# Tuning a nanobody against a Bacteroides cyclic nucleotide-binding domain protein

The target is a cyclic nucleotide-binding domain protein from Bacteroides, or possibly one domain of it.

Target sequence: MNKSNMENIIKGIRQYYPVSDSSLEVLFSYMKKMELPKKHLLIHGGVLDRHVYFIEKGFCRSYCLRDGEEITIWFSREGDITFAMKDLYHNQPGYEYVELLEDCELYAIRIEDLNQIYETNIEIANWGRVIHQECL

Starting nanobody: DVQLVESGGGLVQPGGSLRLSCAASGDIFRINLMGWYRQAPGKQRELVATIERGGRTIYADSVKGRFTISRDNAKNTVYLQMNSLRPEDTAVYYCNAVVRLRDGDYANYWGQGTLVTVSS

Folding the sequences together gives this model.
């Protein structure tokens, strides 16, 4: 539901494409709310995850391991999404670990569900196209 | 590969200001993230600030409101403006760049470090 507790996610989506309330309602109907504590590992490198996470509240980082050392590659905050790259694009375990740096309120959607929405909702499909163009 | 050259460190009194620079050269179009880390004697290296390719910035809590990271794309240089400096900010400051490789893996590059001393 695009009410009260998803203002940052809605703002994050709409900065890229003017998605209507009805389309947002479709997208949100597939999401699962998660409240997770600081230091939780949301995604483990080498493990298939198959989700995209929308951040309503909190802060996280993506890192990979090289010779036992962490390399922080990305940060994500309110209105951002996070995921593992190979997982999203190739259905393969990625290198990324995603660690929560604060207590977080997240909304998760399965990649398969998101792909289905792209096939049936032009506004969400256009949002997907724009965000891939801008984030690549 | 990417080369990073830092400058701007020095001795400054508490409450003073200093501006660090990090000039990047080489394969700069593959840089995903640049930032500043610092390491005080006997301590682990810690995040100070980062700036993404798109200009979004992230700060450690200890420096929010006092430090500003910025980028000059024409010069391929990242700056750290440090205001209201405290003795606790004394450290070697390192520039970092993270490059995304074609196979989806990552590599990072570090500058040589520049010393910042905040002392009366």

The site centres on the target's strand residues Ile71, Ile73, Trp74 and Phe75, bordered by Arg66, Arg77, Asp80 and neighbouring loops and helices. Numbering runs sequentially along each chain, without an antibody scheme. All structures and binding effects here are computed rather than measured.

## Step 1: tyrosine 106 to threonine

Q: Does changing the binder's tyrosine 106 to threonine reduce predicted binding?

A: Yes, greatly. In CDR3, Tyr106 rests against the target's Cys64 and Ile73. The threonine variant yields no reliable pose, so its contacts are unknown, but a short side chain probably cannot cover what the ring does. Tyrosine stays.

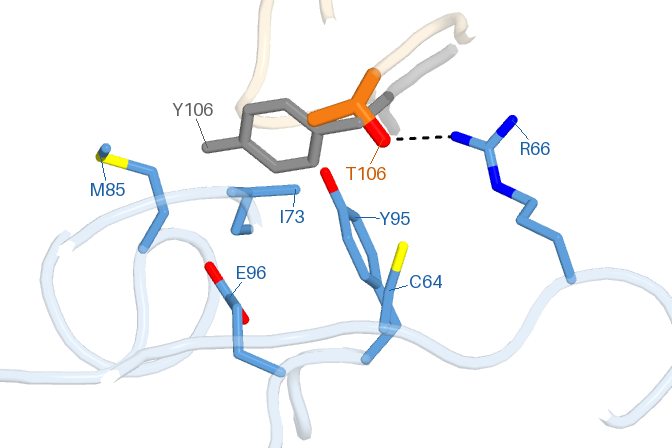
Tyrosine 106 (old, gray) to threonine (new, orange), with target residues including Cys64 and Ile73 in blue. Throughout, dashed lines are the polar contacts of just the one model drawn; only those that persist from model to model count as bonds in the text.

## Step 2: aspartate 105 to asparagine

Q: With aspartate 105 changed to asparagine, is the binder expected to hold more tightly or more loosely than the running best?

A: More loosely. Asp105 in CDR3 forms a salt bridge with the target's Arg66 and lies against its Tyr95. Neutral asparagine keeps neither contact here, and either loss could contribute. The starting design remains the running best.

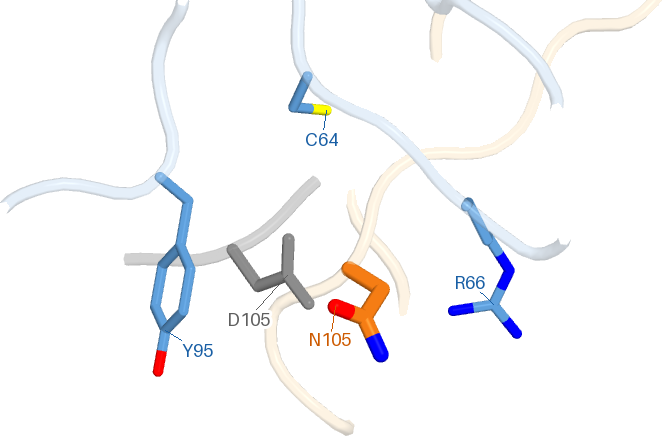
Aspartate 105 to asparagine, beside target Arg66 and Tyr95.

## Step 3: tyrosine 106 to lysine

Q: Quick question: does tyrosine 106 to lysine improve predicted binding?

A: No, it is far worse. The ring that covers target Cys64 and Ile73 is gone, and no trustworthy pose emerges. Lysine has the length threonine lacks, but a flexible, charged chain seems a poor match for this nonpolar patch. Tyrosine is retained.

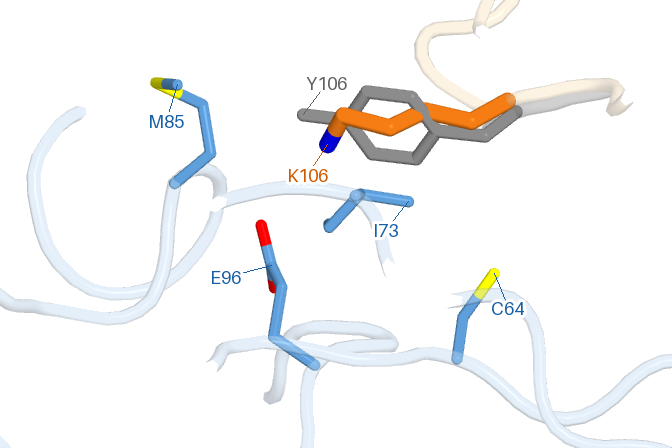
Tyrosine 106 to lysine, with the variant overlaid on the earlier pose near target Cys64 and Ile73.

## Step 4: asparagine 108 to aspartate

Q: Claim: the asparagine 108 to aspartate variant and the running best are predicted to bind about equally. True or false?

A: False; the variant is predicted to bind better. This CDR3 position touches target Ile71 with either side chain, while the binder's Asn32 loses a hydrogen bond to the backbone of target Ile73. These contacts do not explain the gain. Asp108 is carried forward.

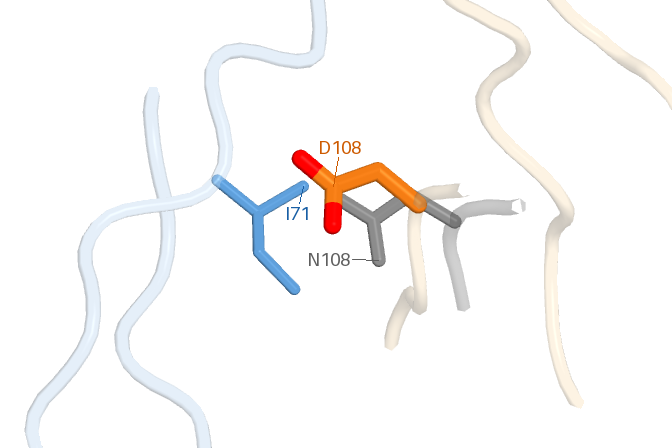
Asparagine 108 to aspartate, next to target Ile71.

## Step 5: aspartate 105 to methionine

Q: What is the predicted effect on binding of aspartate 105 to methionine?

A: Negligible. Methionine gives up the salt bridge to target Arg66 but still leans on target Tyr95. Nonpolar contact with that ring may make up for the missing charge pair. The running best keeps aspartate.

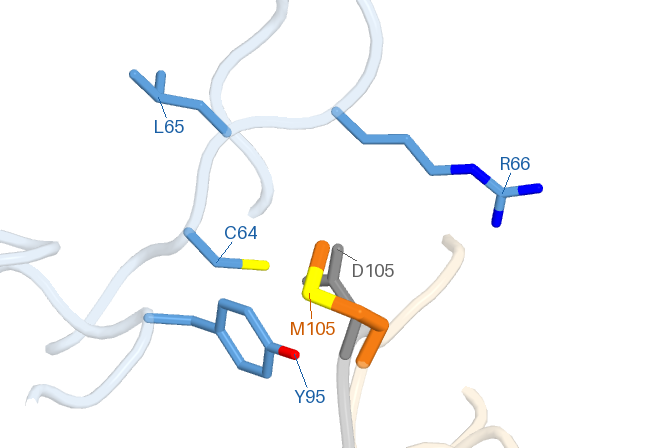
Aspartate 105 to methionine, with target Cys64, Leu65, Arg66 and Tyr95.

## Step 6: aspartate 105 to leucine

Q: Does aspartate 105 to leucine reduce modelled binding?

A: No, it holds about level. Like methionine, leucine loses the bridge to target Arg66 and stays against target Tyr95. Set beside step 2, this suggests that touching the ring matters more than the charge. The mutation is not adopted.

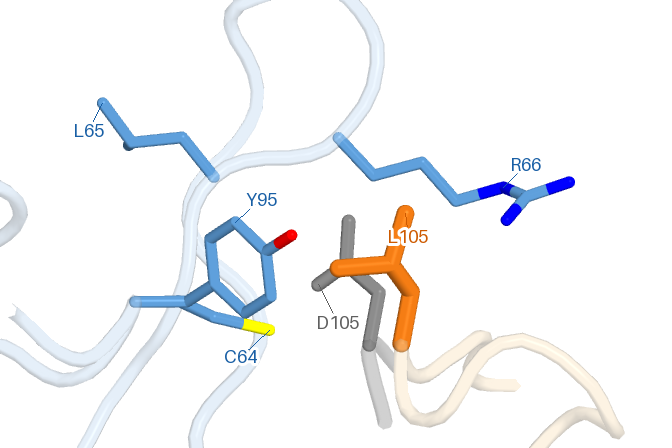
Aspartate 105 to leucine, near target Arg66 and Tyr95.

## Step 7: alanine 107 to valine

Q: Could you say whether alanine 107 to valine makes predicted binding tighter or looser?

A: Neither; it is about the same. Ala107 in CDR3 only grazes the target's Arg66 and Ile71. The bulkier valine settles against Arg66, but that contact apparently adds little, and alanine stays.

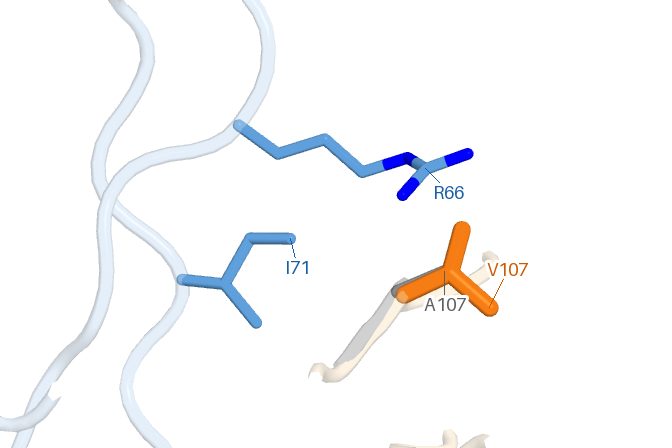
Alanine 107 to valine, with target Arg66 and Ile71.

## Step 8: aspartate 108 to glutamine

Q: Does aspartate 108 to glutamine make computed binding any better?

A: No, it stays about the same. Glutamine keeps the contact with target Ile71 and adds hydrogen bonds to the target's Glu69 and Glu70 backbone. The binder's Val98 also gains contact with Ile71. Since a neutral residue matches aspartate, negative charge seems not to be essential here. Asp108 remains.

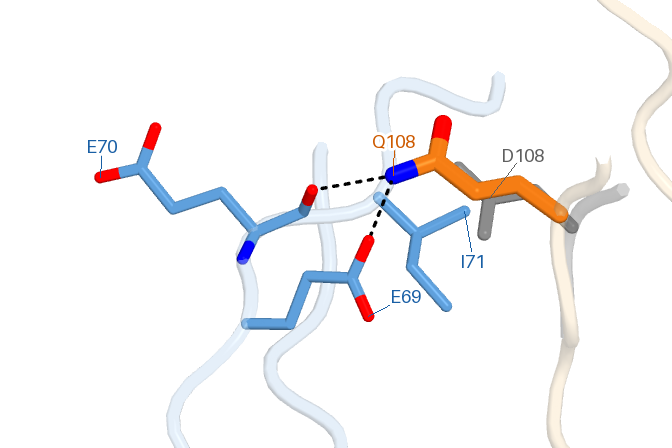
Aspartate 108 to glutamine, alongside target Glu69, Glu70 and Ile71.

## Step 9: tyrosine 106 to phenylalanine

Q: Claim: tyrosine 106 to phenylalanine leaves predicted binding about equal to that of the running best. True or false?

A: True. Phenylalanine still covers target Cys64 and Ile73, although a backbone hydrogen bond to target Arg66 is lost. Given the threonine and lysine results, the ring appears to matter far more than the hydroxyl. The running best is unchanged.

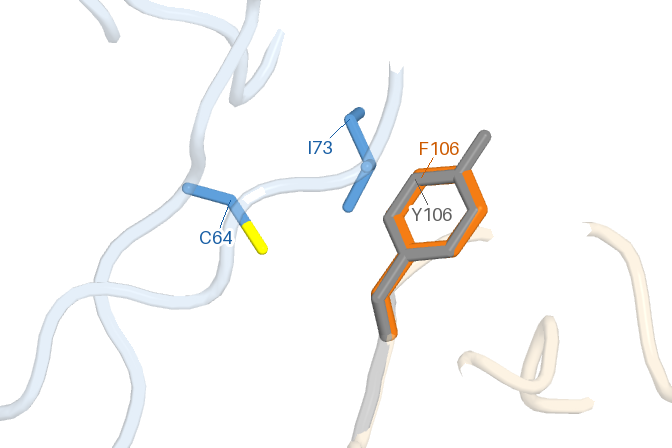
Tyrosine 106 to phenylalanine, beside target Cys64 and Ile73.

## Step 10: glycine 104 to methionine

Q: Which word describes the predicted binding consequence of glycine 104 to methionine?

A: Improvement. With no side chain, Gly104 in CDR3 merely brushes target Tyr95. Methionine reaches a helical patch formed by the target's Met85, Lys86, Tyr89 and His90. The binder's neighbouring Asp103 also gains packing and a salt bridge with Lys86, plus a hydrogen bond to Tyr95. The long, flexible side chain probably helps both by burying surface and by seating the loop. Met104 joins Asp108 in the running best.

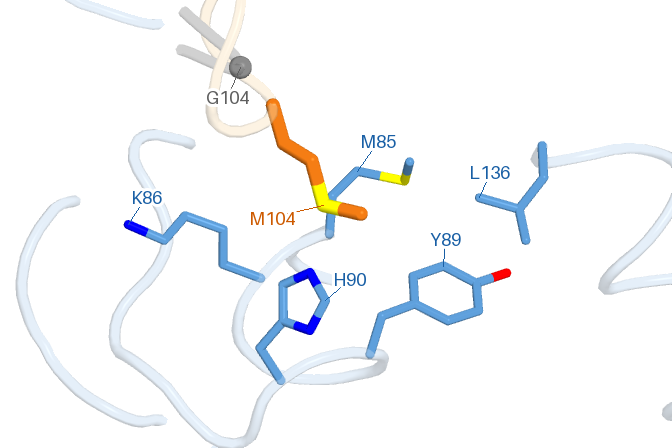
Glycine 104 to methionine, with target Met85, Lys86, Tyr89 and His90.

## Step 11: glycine 54 to arginine

Q: Is glycine 54 to arginine expected to reduce binding?

A: No, predicted binding holds. Gly54 in CDR2 has no lasting contact, whereas arginine makes a hydrogen bond to target Tyr16 and a salt bridge with target Glu134. Meanwhile, the binder's Leu33 leaves target Ile73. That loss, or the cost of stripping water from charged groups, may cancel the benefit. Glycine stays.

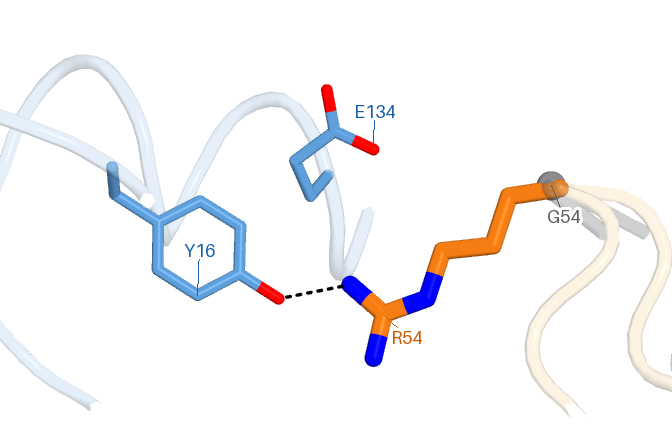
Glycine 54 to arginine, near target Tyr16 and Glu134.

## Step 12: valine 98 to proline

Q: Would you expect the valine 98 to proline variant to bind more tightly or more loosely than the running best?

A: More loosely, by prediction. Either residue at this CDR3 position touches target Ile73, but other contacts shift. The binder's Leu33 moves from target Ile73 to Trp74, its Arg100 meets target Met85, and its Tyr106 hydrogen bonds to target Glu96, while its Asp103 loses packing against target Lys86. Proline's constrained backbone may distort the base of the loop, though the contacts give no clear cause. Valine is retained.

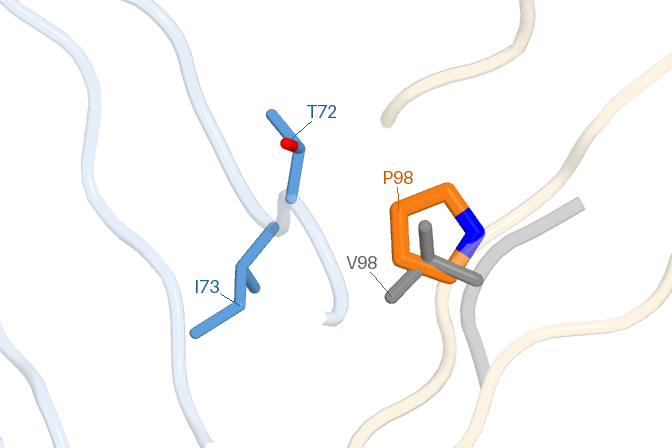
Valine 98 to proline, beside target Thr72 and Ile73.

## Step 13: glutamate 52 to serine

Q: Briefly, does glutamate 52 to serine improve modelled binding?

A: Yes, it goes up. Both residues at this CDR2 position touch target Trp74. With serine, the binder's Leu33 shifts from target Ile73 to Trp74, and its Tyr106 gains packing and a hydrogen bond with target Glu96. Similar shifts accompany the decline in step 12, so they are an incomplete explanation. A small, neutral residue may simply fit beside tryptophan better than a long, charged one. Ser52 is carried forward.

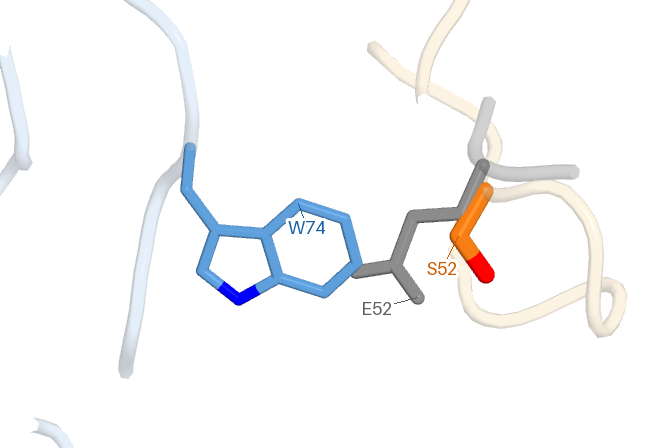
Glutamate 52 to serine, next to target Trp74.

## Step 14: aspartate 105 to asparagine

Q: Claim: in the present running best, aspartate 105 to asparagine leaves predicted binding about equal. True or false?

A: True. The salt bridge to target Arg66 disappears as in step 2, but this time asparagine stays against target Tyr95. The mutations adopted since then may steady the loop, and the result again points to Tyr95 as the more important partner. Asp105 remains.

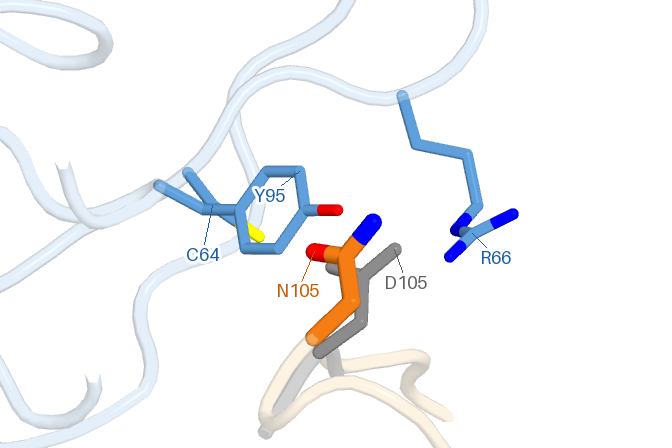
Aspartate 105 to asparagine, with target Cys64, Arg66 and Tyr95.

## Step 15: threonine 50 to glutamate

Q: What is the computed binding consequence of threonine 50 to glutamate?

A: Decline. This CDR2 position still lies against target Phe75, but target Arg77 loses its backbone hydrogen bond from the binder's Thr57 and its contact with the binder's Ile58. A longer, charged side chain plausibly sits badly by the nonpolar ring and nudges CDR2 aside. Threonine stays.

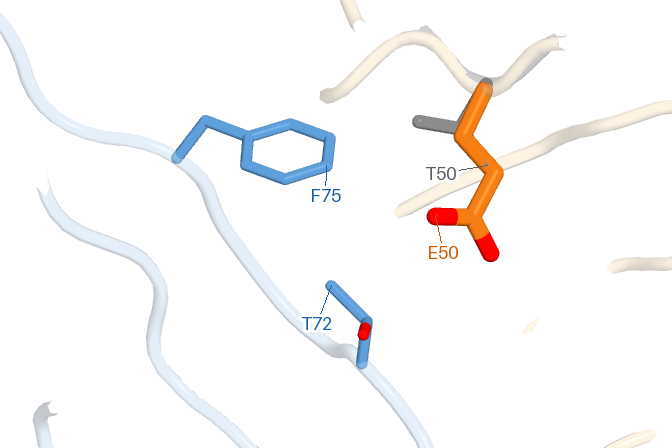
Threonine 50 to glutamate, with the earlier binder overlaid on the new pose near target Thr72 and Phe75.

## Step 16: methionine 104 to threonine

Q: Does methionine 104 to threonine reduce predicted binding?

A: Yes, it does. Threonine touches the target's Lys86 and Tyr95 but misses its Met85, Tyr89 and His90, probably for lack of reach. The binder's Asp103 loses its packing and salt bridge with Lys86, and its Thr57 loses the backbone hydrogen bond to target Arg77. A new salt bridge from binder Asp61 to Arg77 does not compensate. Methionine is kept.

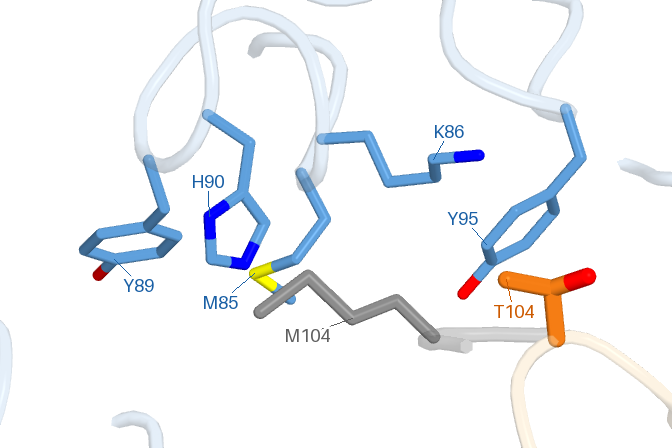
Methionine 104 to threonine, with target Met85, Lys86, Tyr89, His90 and Tyr95.

## The resulting design

The overall best combines glutamate 52 to serine, glycine 104 to methionine and asparagine 108 to aspartate. It is predicted to bind far better than the start, with a confidently modelled interface.

Final nanobody: DVQLVESGGGLVQPGGSLRLSCAASGDIFRINLMGWYRQAPGKQRELVATISRGGRTIYADSVKGRFTISRDNAKNTVYLQMNSLRPEDTAVYYCNAVVRLRDMDYADYWGQGTLVTVSS

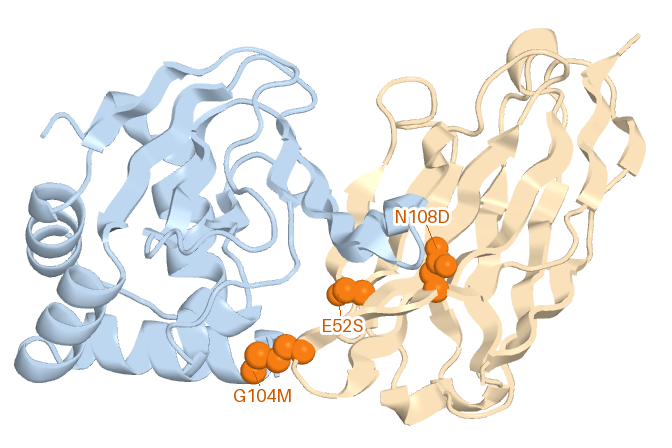
The final complex, with the target pale blue, the binder pale orange and its mutated Ser52, Met104 and Asp108 side chains as orange spheres.

## What this target wants

In the binder's CDR3, the predictions favor an aromatic ring at 106 over target Cys64 and Ile73, and a long, nonpolar side chain at 104 against the target's helical patch, with binder Asp103 paired to target Lys86. Position 105 tolerates varied chemistry provided it touches target Tyr95. At 108, aspartate or glutamine serves beside target Ile71.

In CDR2, they favor small, neutral residues against the target's aromatics: serine at 52 by Trp74 and threonine at 50 by Phe75. The binder's Arg56 pairs with target Asp80, and its Leu47 and Ile58 cover Phe75, though no step tests these residues.

The predictions argue against threonine or lysine at 106, a short residue at 104, proline at 98 and glutamate at 50 or 52. Extra polar contacts, as with arginine at 54, do not by themselves ensure better predicted binding.